# A minibinder at the strand edge of an alphaproteobacterial host attachment protein

The site on this host attachment protein from Alphaproteobacteria posed a mixed chemical problem. An exposed strand offered backbone hydrogen bonds, but it lay among arginines and carboxylates, so a side chain approaching one charge could easily meet the opposite one. All structures and binding effects here were model predictions, and experiments might show otherwise.

Target sequence: MKPVRTLVVLIDDDKMKLLENRGVGKGLQPLEEAEFSRKEAEALEYADQPGRSFESVGGMRHAMEPEKSVEEQQRDRWLREAVAHLSGRWAKEKFDRLVIAAPPKVLGQLRELLDRPLREALYAEVAKDLVNVPERDLPARFADVAAF

Starting binder, 76 residues: SEEEREMMRLYFELSELAERLQAQADVPVPMEMERYDGRAMYFVVWENPEGTLLRRRLSLEDMRAVKAEFERALAQ

Predicted starting complex, target first:
Amino acid sequence: MKPVRTLVVLIDDDKMKLLENRGVGKGLQPLEEAEFSRKEAEALEYADQPGRSFESVGGMRHAMEPEKSVEEQQRDRWLREAVAHLSGRWAKEKFDRLVIAAPPKVLGQLRELLDRPLREALYAEVAKDLVNVPERDLPARFADVAAF
Amino acid sequence: SEEEREMMRLYFELSELAERLQAQADVPVPMEMERYDGRAMYFVVWENPEGTLLRRRLSLEDMRAVKAEFERALAQ
């Protein structure tokens, strides 16, 4: 029987770290180029749209919509870029399921941003910022939801 | 599909069993259903002893196993 391959996403307001588990008790190993930061996302967005003004489409608001704070807008932009990056990595490799660890507010927003393939793969969520946890300690932090 | 209909029936059954468990033994086991593009996904949600909120997706097989576990707990 083929082992279950899990993509593990650690994400907060500033960066995303991608790891994999290749079966029960195999631990977690970072993917190649495992980290994607908010600073990287901002740099790529600028470079991919040359000539785009600061007044781009995402800056307009309708009179009937609730206004978001600057912080919420920046978080929403970061998380959209993070999901796009995650979706690209998901499409390149054959993972069986997805596990996400993030602060509660980030998880709530991610649920709205995940595309269909990622939503269908989502196996577990851990409402904790684990981005800075050493890799050797991570399996224990997921023990309630998965045996890594 | 037939699997989707069975999962929906199990969701309501599990929700009722969970209410009985909470009433009988004060053991909260909240269930959630989330719809995306007309498809239902089912989760169990709980808080670990450290206060971390956890959410785990249920397959049909998982839902059957959870039902058996709830029924055993109610029989105690």
């Amino acid at each position: 029987m083929k082992p279950v391959r899990t993509l593990v996403v650690l994400i907060d307001d500033d960066k995303m770290k991608l790891l994999e588990n290749r079966g029960v008790g195999k631990g977690l190993q970072p993917l190649e180029e495992a980290e994607f930061s908010r600073k990287e996302a901002e740099a790529l967005e600028y470079a991919d749209q040359p000539g785009r003004s600061f007044e781009s489409v995402g800056g307009m608001r309708h009179a009937m919509e609730p206004e978001k704070s600057v912080e919420e807008q920046q978080r929403d932009r970061w998380l959209r870029e993070a999901v796009a990056h995650l979706s690209g990595r998901w499409a390149k490799e054959k993972f069986d399921r997805l596990v996400i660890a993030a602060p509660p507010k980030v998880l709530g927003q991610l649920r709205e941003l995940l595309d269909r393939p990622l939503r269908e793969a989502l196996y577990a969520e851990v409402a904790k910022d684990l981005v800075n946890v050493p890799e050797r300690d991570l399996p224990a932090r997921f023990a309630d939801v998965a045996a890594f | 599909s037939e699997e989707e209909r069975e999962m929906m029936r199990l969701y309501f059954e599990l929700s009722e069993l969970a209410e009985r468990l909470q009433a009988q033994a004060d053991v909260p086991v909240p269930m959630e259903m989330e719809r995306y593009d007309g498809r239902a996904m089912y989760f169990v949600v709980w808080e670990n002893p450290e206060g971390t909120l956890l959410r785990r997706r249920l397959s049909l097989e998982d839902m059957r196993a959870v039902k058996a576990e709830f029924e055993r707990a109610l029989a105690q």

In the starting model, the binder's third strand paired with the target's backbone at Tyr123, Glu125 and Ala127. Its first two strands and their connecting loop reached the target's Arg116, Arg119, Glu120 and Asp144. Each mutant was made from the running best, initially the starting binder, and compared with it. All mutations were in the binder, and every residue numbered above 100 belongs to the target.

## The paired strand and its flanks

R55E was predicted to reduce binding greatly. Binder Arg55 had paired backbones with target Glu125 and formed a salt bridge to it, despite lying near Arg111. The mutant could not be placed reliably on the target, possibly because an attraction to Glu125 had become a repulsion.

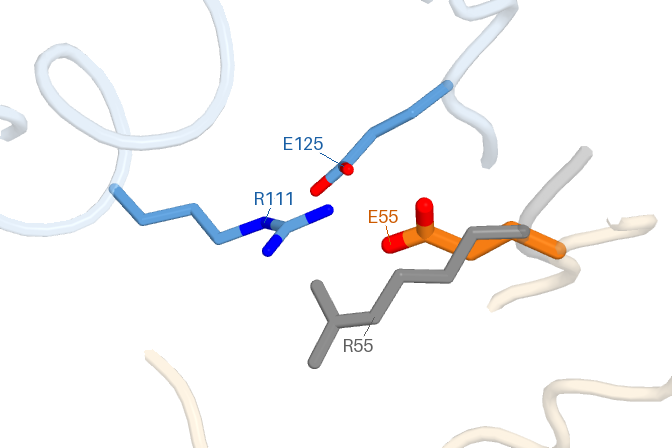
R55E, laid onto the earlier pose, near target Arg111 and Glu125, with the old side chain gray, the new one orange and target residues blue. These views use one predicted model apiece and draw its polar contacts as dashes; the discussion ignores those that don't recur across predictions.

E34M+N48H weakened modelled binding to the target. Binder position 34 exchanged a salt bridge with Arg119 for packing against Arg111, while His48 retained the hydrogen bond to Asp144. Several neighboring contacts also shifted, and neither mutation could be blamed individually.

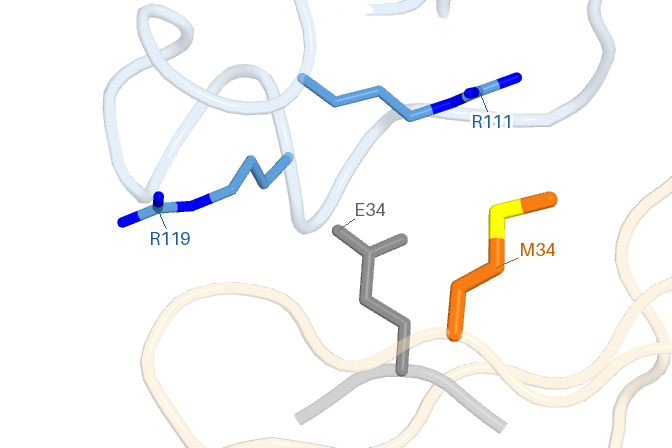
E34M with target Arg111 and Arg119.

N48E seemed to hurt binding in the prediction. The binder's neutral amide had hydrogen-bonded to target Asp144, whereas glutamate put a like charge beside it, a plausible cause of the decline. Binder Leu54 also lost its packing against Asp144.

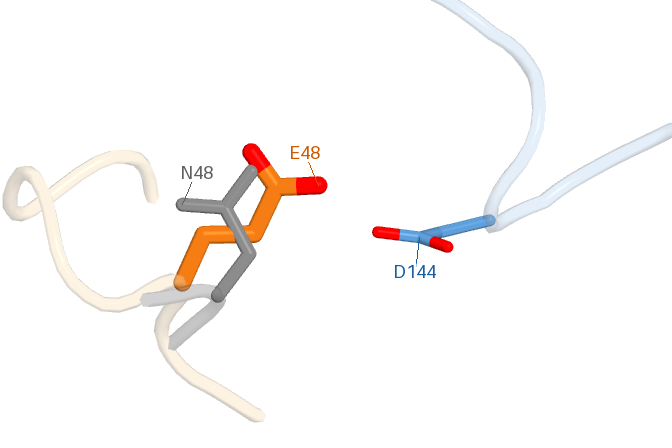
N48E with target Asp144.

For R55D, the prediction was sharply reduced binding. As with glutamate, no trustworthy pose emerged. Removing the binder's salt bridge to target Glu125 and substituting an acid was apparently poorly tolerated at either side-chain length.

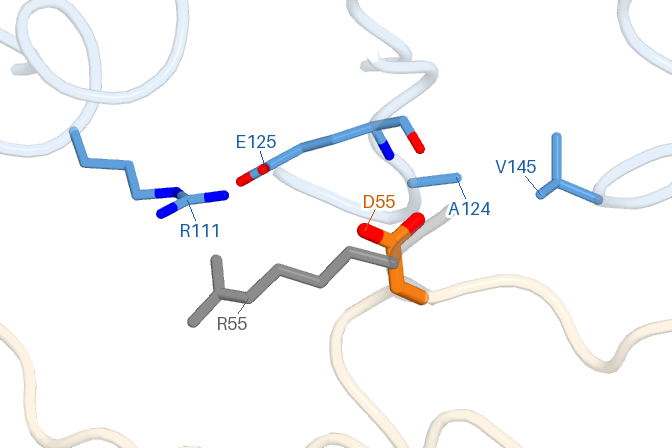
R55D, laid onto the earlier pose, near target Arg111, Ala124, Glu125 and Val145.

## The outer edges of the interface

R39Q left computed binding essentially as it was. Binder Arg39 had formed a salt bridge with Glu120 while sitting near the like-charged Arg116, and glutamine only grazed both. The lost attraction and relieved repulsion may have cancelled.

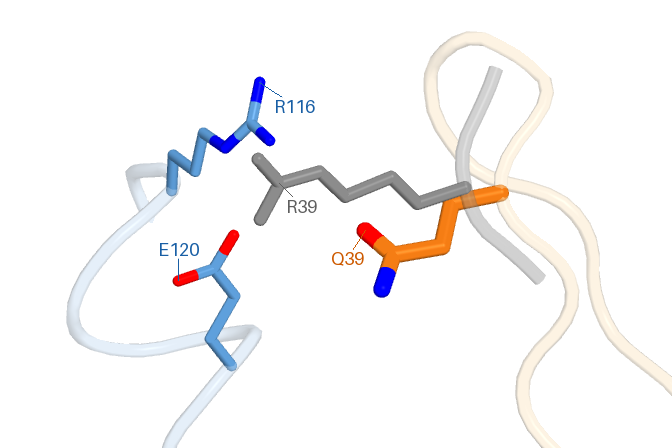
R39Q with target Arg116 and Glu120.

V44I+W46F appeared neutral for predicted binding. On the binder's second strand, position 44 made no persistent target contact with either side chain. Phe46 kept tryptophan's packing against Asp144 but not Val145, suggesting that the larger ring was dispensable.

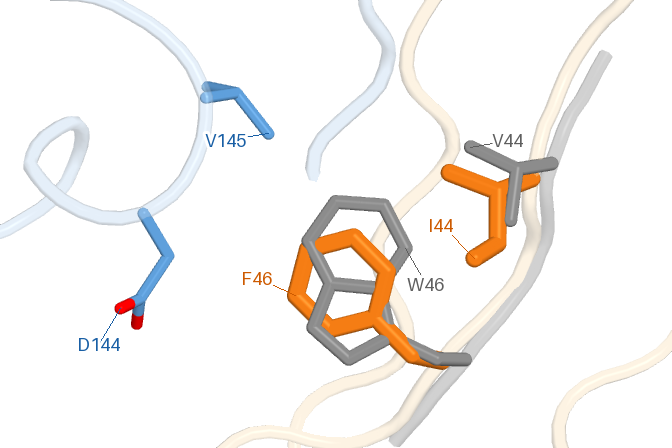
V44I+W46F with target Asp144 and Val145.

E34Y was predicted to do little to binding. The binder's salt bridge to Arg119 gave way to tyrosine packing against Arg111, and binder Phe43 gained contact with Leu122. The bridge was therefore either unimportant or adequately replaced.

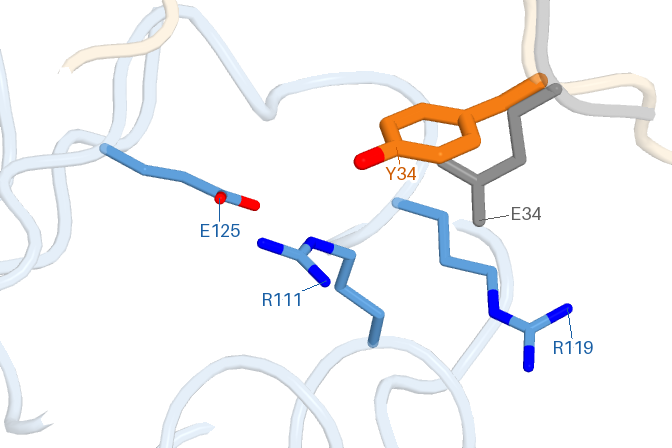
E34Y with target Arg111, Arg119 and Glu125.

R39Q+T52D weakened computed binding. Binder Thr52 had only brushed the target, whereas aspartate packed against Lys128 and formed a salt bridge with Arg141. Across the interface, however, the Glu34–Arg119 bridge and Tyr36–Arg116 packing disappeared, along with Arg39's bridge. Since R39Q alone had been neutral, Asp52 or the combination was probably responsible.

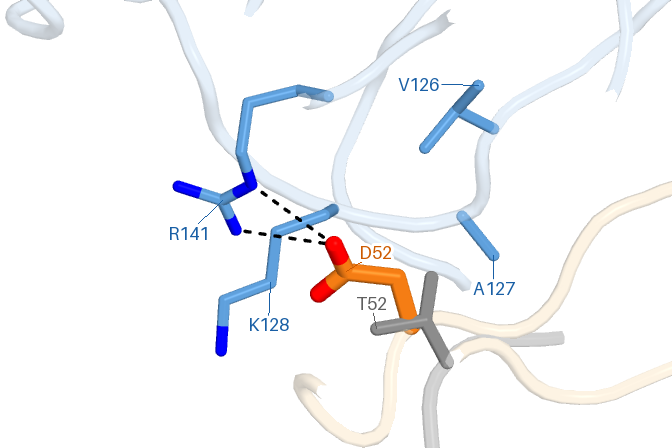
T52D with target Val126, Ala127, Lys128 and Arg141.

E34N+L53E seemed to make no difference to modelled binding. Binder Asn34 had no lasting target contact, again suggesting that the bridge to Arg119 was expendable. Glu53 preserved leucine's hydrogen bond to Ala127, a backbone interaction requiring no particular side chain.

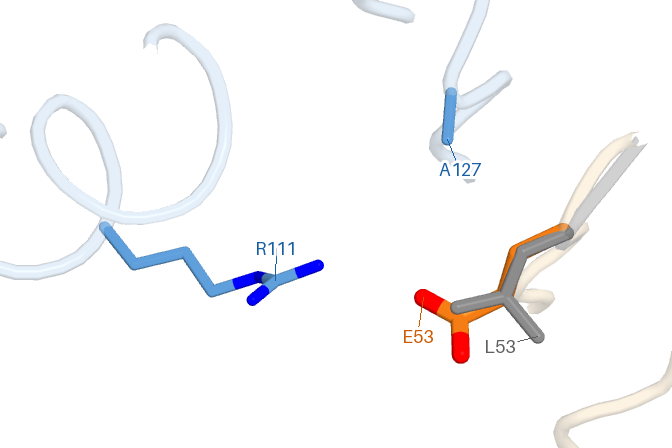
L53E with target Arg111 and Ala127.

D37Y+N48G reduced predicted binding. Tyr37 in the binder's loop still packed against Arg116 but could not reproduce aspartate's salt bridge, and Gly48 gave up the hydrogen bond to Asp144. Either loss could have mattered, and new contacts elsewhere, including a Glu50–Lys128 salt bridge, did not compensate.

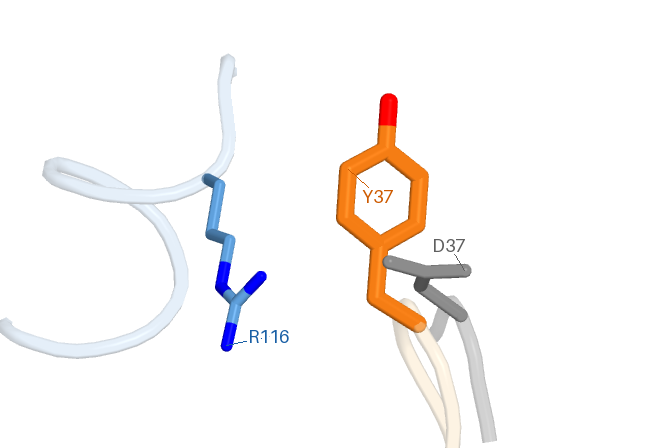
D37Y with target Arg116.

## The central sheet and the helix behind it

L54I+R56M strengthened modelled binding and became the running best. Binder Ile54 retained packing against Val126 and Asp144 but lost Val145, while Met56 packed against Tyr123 as arginine had. Isoleucine favors strand geometry, and methionine offers an uncharged surface to an aromatic ring. Either might have helped, although the contacts changed too little to explain the gain.

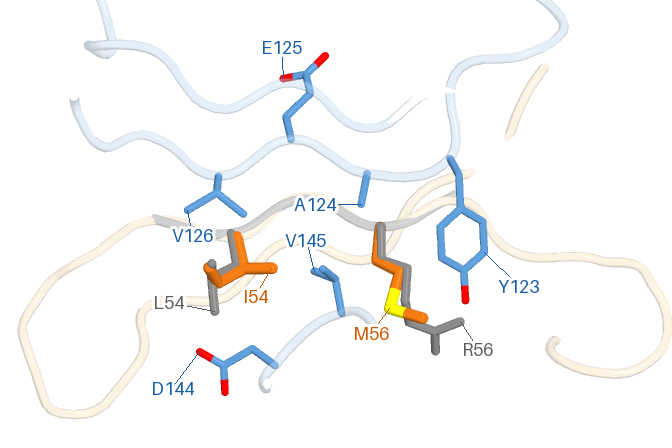
L54I+R56M with target Tyr123, Val126, Asp144 and Val145.

M41Y seemed to help binding in the model and was carried forward too. Binder Met41 had by then scarcely reached Arg119, whereas tyrosine packed against Glu120 and hydrogen-bonded to it. A ring tipped with a hydroxyl plausibly suited this charged helix better. The binder also gained an Asp37 backbone hydrogen bond to Arg116 and an Arg57–Glu120 salt bridge, while losing Glu34's bridge.

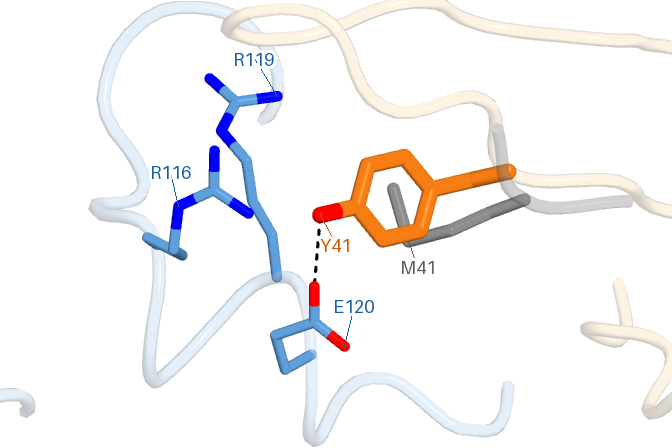
M41Y with target Arg116, Arg119 and Glu120.

D37E+R55E was predicted to reduce binding severely. Binder Glu37 kept the salt bridge and backbone hydrogen bond to Arg116. Glu55 remained paired with the target strand and gained a salt bridge to Arg111, but now set its charge against Glu125. Given the earlier single mutants, position 55 was the likelier cause.

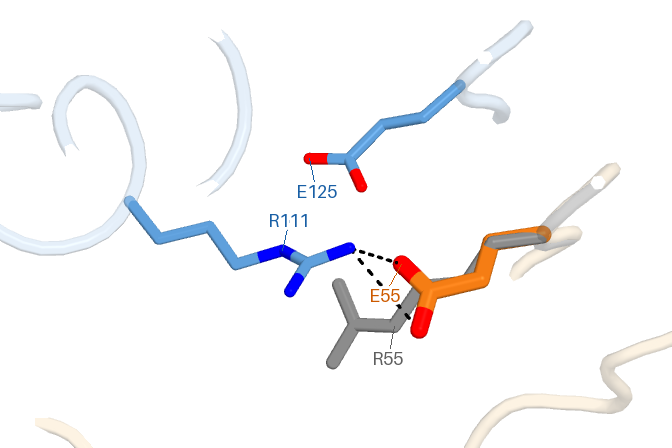
R55E with target Arg111 and Glu125.

F12R left expected binding about the same. This position in the binder's first helix made no sustained target contact before or after, consistent with its indifference to so large a chemical change.

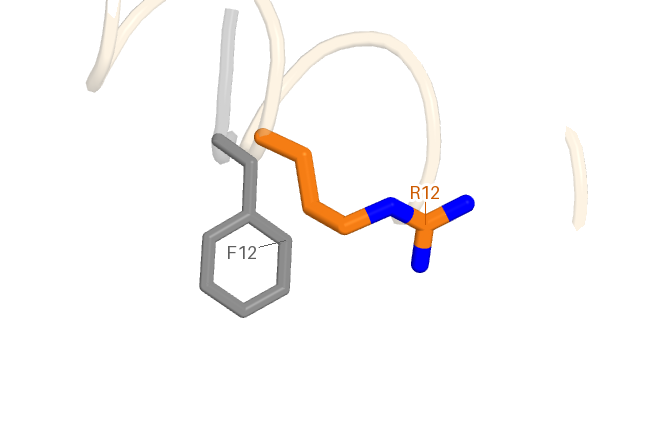
F12R, with no target residue close enough to be drawn.

V44L+R57Q appeared to help predicted binding, and both mutations joined the running best. Binder Gln57 gave up arginine's salt bridge to Glu120 and its packing, but kept the backbone pairing with Tyr123. It hydrogen-bonded to the backbone of Arg119 and Leu122, rather than Arg119 and Glu120. A compact amide may have fitted this turn better, though Leu44, without steady target contact, could have acted through the binder's fold.

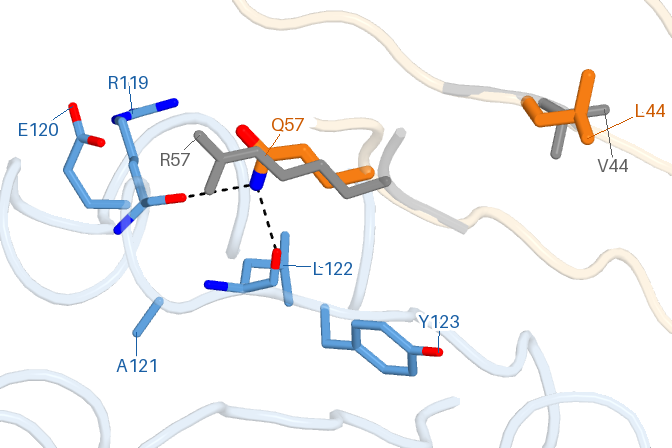
V44L+R57Q with target Arg119, Glu120, Leu122 and Tyr123.

## The arginine-rich face and neighboring strand

Y36W+R72A had no clear predicted effect on binding. Binder Trp36 packed against Asp115, Arg116 and Arg119 just as tyrosine had, so the larger ring reached no new partner. Position 72, in the binder's second helix, stayed out of the interface.

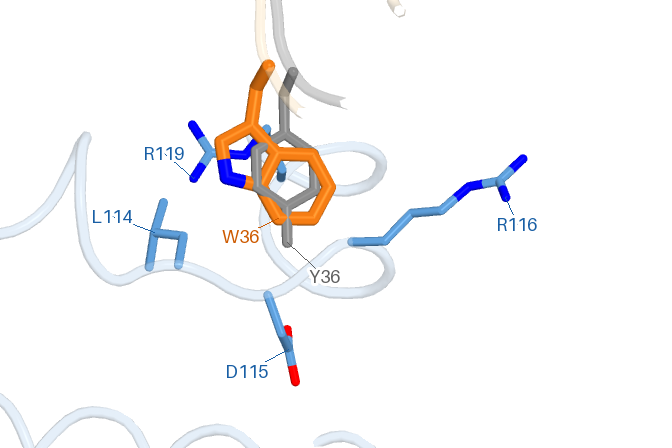
Y36W with target Asp115, Arg116 and Arg119.

Y36F+R55Y weakened modelled binding. Binder Phe36 retained only Arg119 among tyrosine's packing partners. Tyr55 kept the backbone pairing and added packing against Leu107, but lost the salt bridge to Glu125. That loss fitted the earlier results at position 55, although the reduced packing at position 36 could also have contributed.

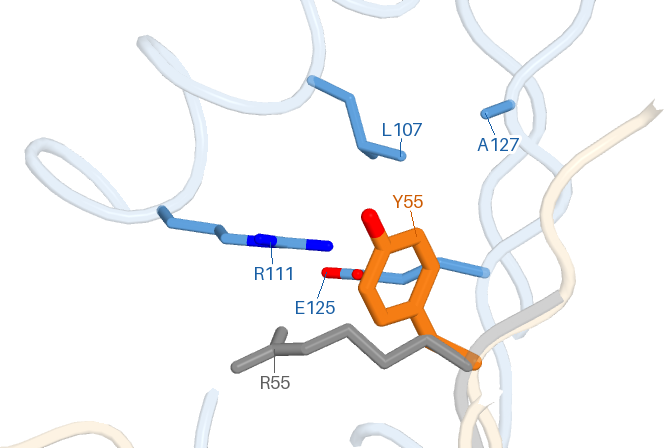
R55Y with target Leu107, Arg111 and Glu125.

R39S+M56R seemed neutral in the prediction. Binder Ser39 traded the Glu120 salt bridge for a hydrogen bond to Arg116, which Tyr41 also gained. The restored Arg56 only skimmed Tyr123 and Ala124, whereas methionine had packed against Tyr123 and Val145. Either methionine was not essential, or the two mutations offset each other.

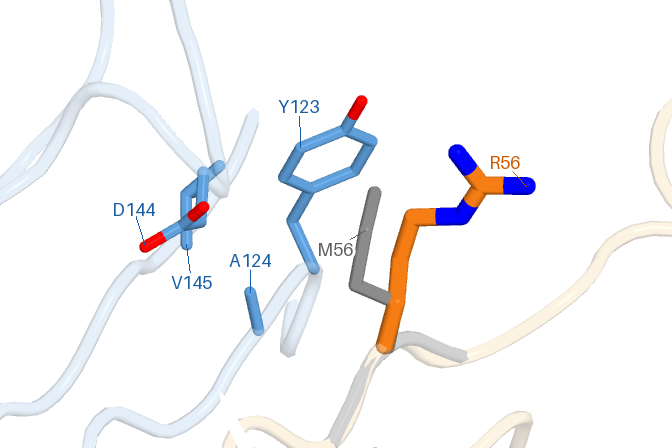
M56R with target Tyr123, Ala124 and Val145.

## The interface as a whole

The best design carried M41Y+V44L+L54I+R56M+R57Q. It was predicted to bind far better than the starting binder, with a confidently modelled interface.

Final binder: SEEEREMMRLYFELSELAERLQAQADVPVPMEMERYDGRAYYFLVWENPEGTLIRMQLSLEDMRAVKAEFERALAQ

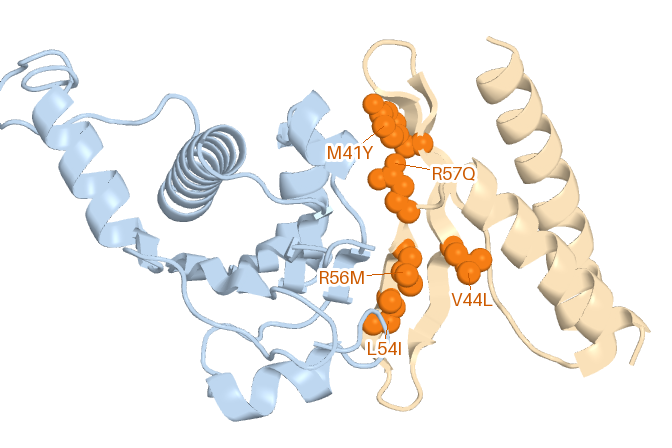
The final complex, with the target pale blue, the binder pale orange and side chains differing from the start as orange spheres.

The predictions favored a binder strand paired through positions 53, 55 and 57 with the backbone of target Ala127, Glu125 and Tyr123. They favored arginine at 55 to meet Glu125, nonpolar side chains at 54 and 56 against Val126 and Tyr123, and a neutral amide at 57. Support for those last three came only from double mutants.

Against the target's helix, the models preferred tyrosine at binder position 41 for Glu120. Tyrosine or tryptophan at 36 and an acid at 37 were compatible with the Arg116 and Arg119 surface. On the opposite flank, nothing tried at 48 improved on asparagine as a partner for Asp144. Binder positions 34 and 39 tolerated the loss of their salt bridges.

The clearest features to avoid were acids at binder positions 55 and 48, facing the target's own carboxylates. A new salt bridge did not by itself improve predicted binding, as the mutants carrying Asp52 and Glu55 showed.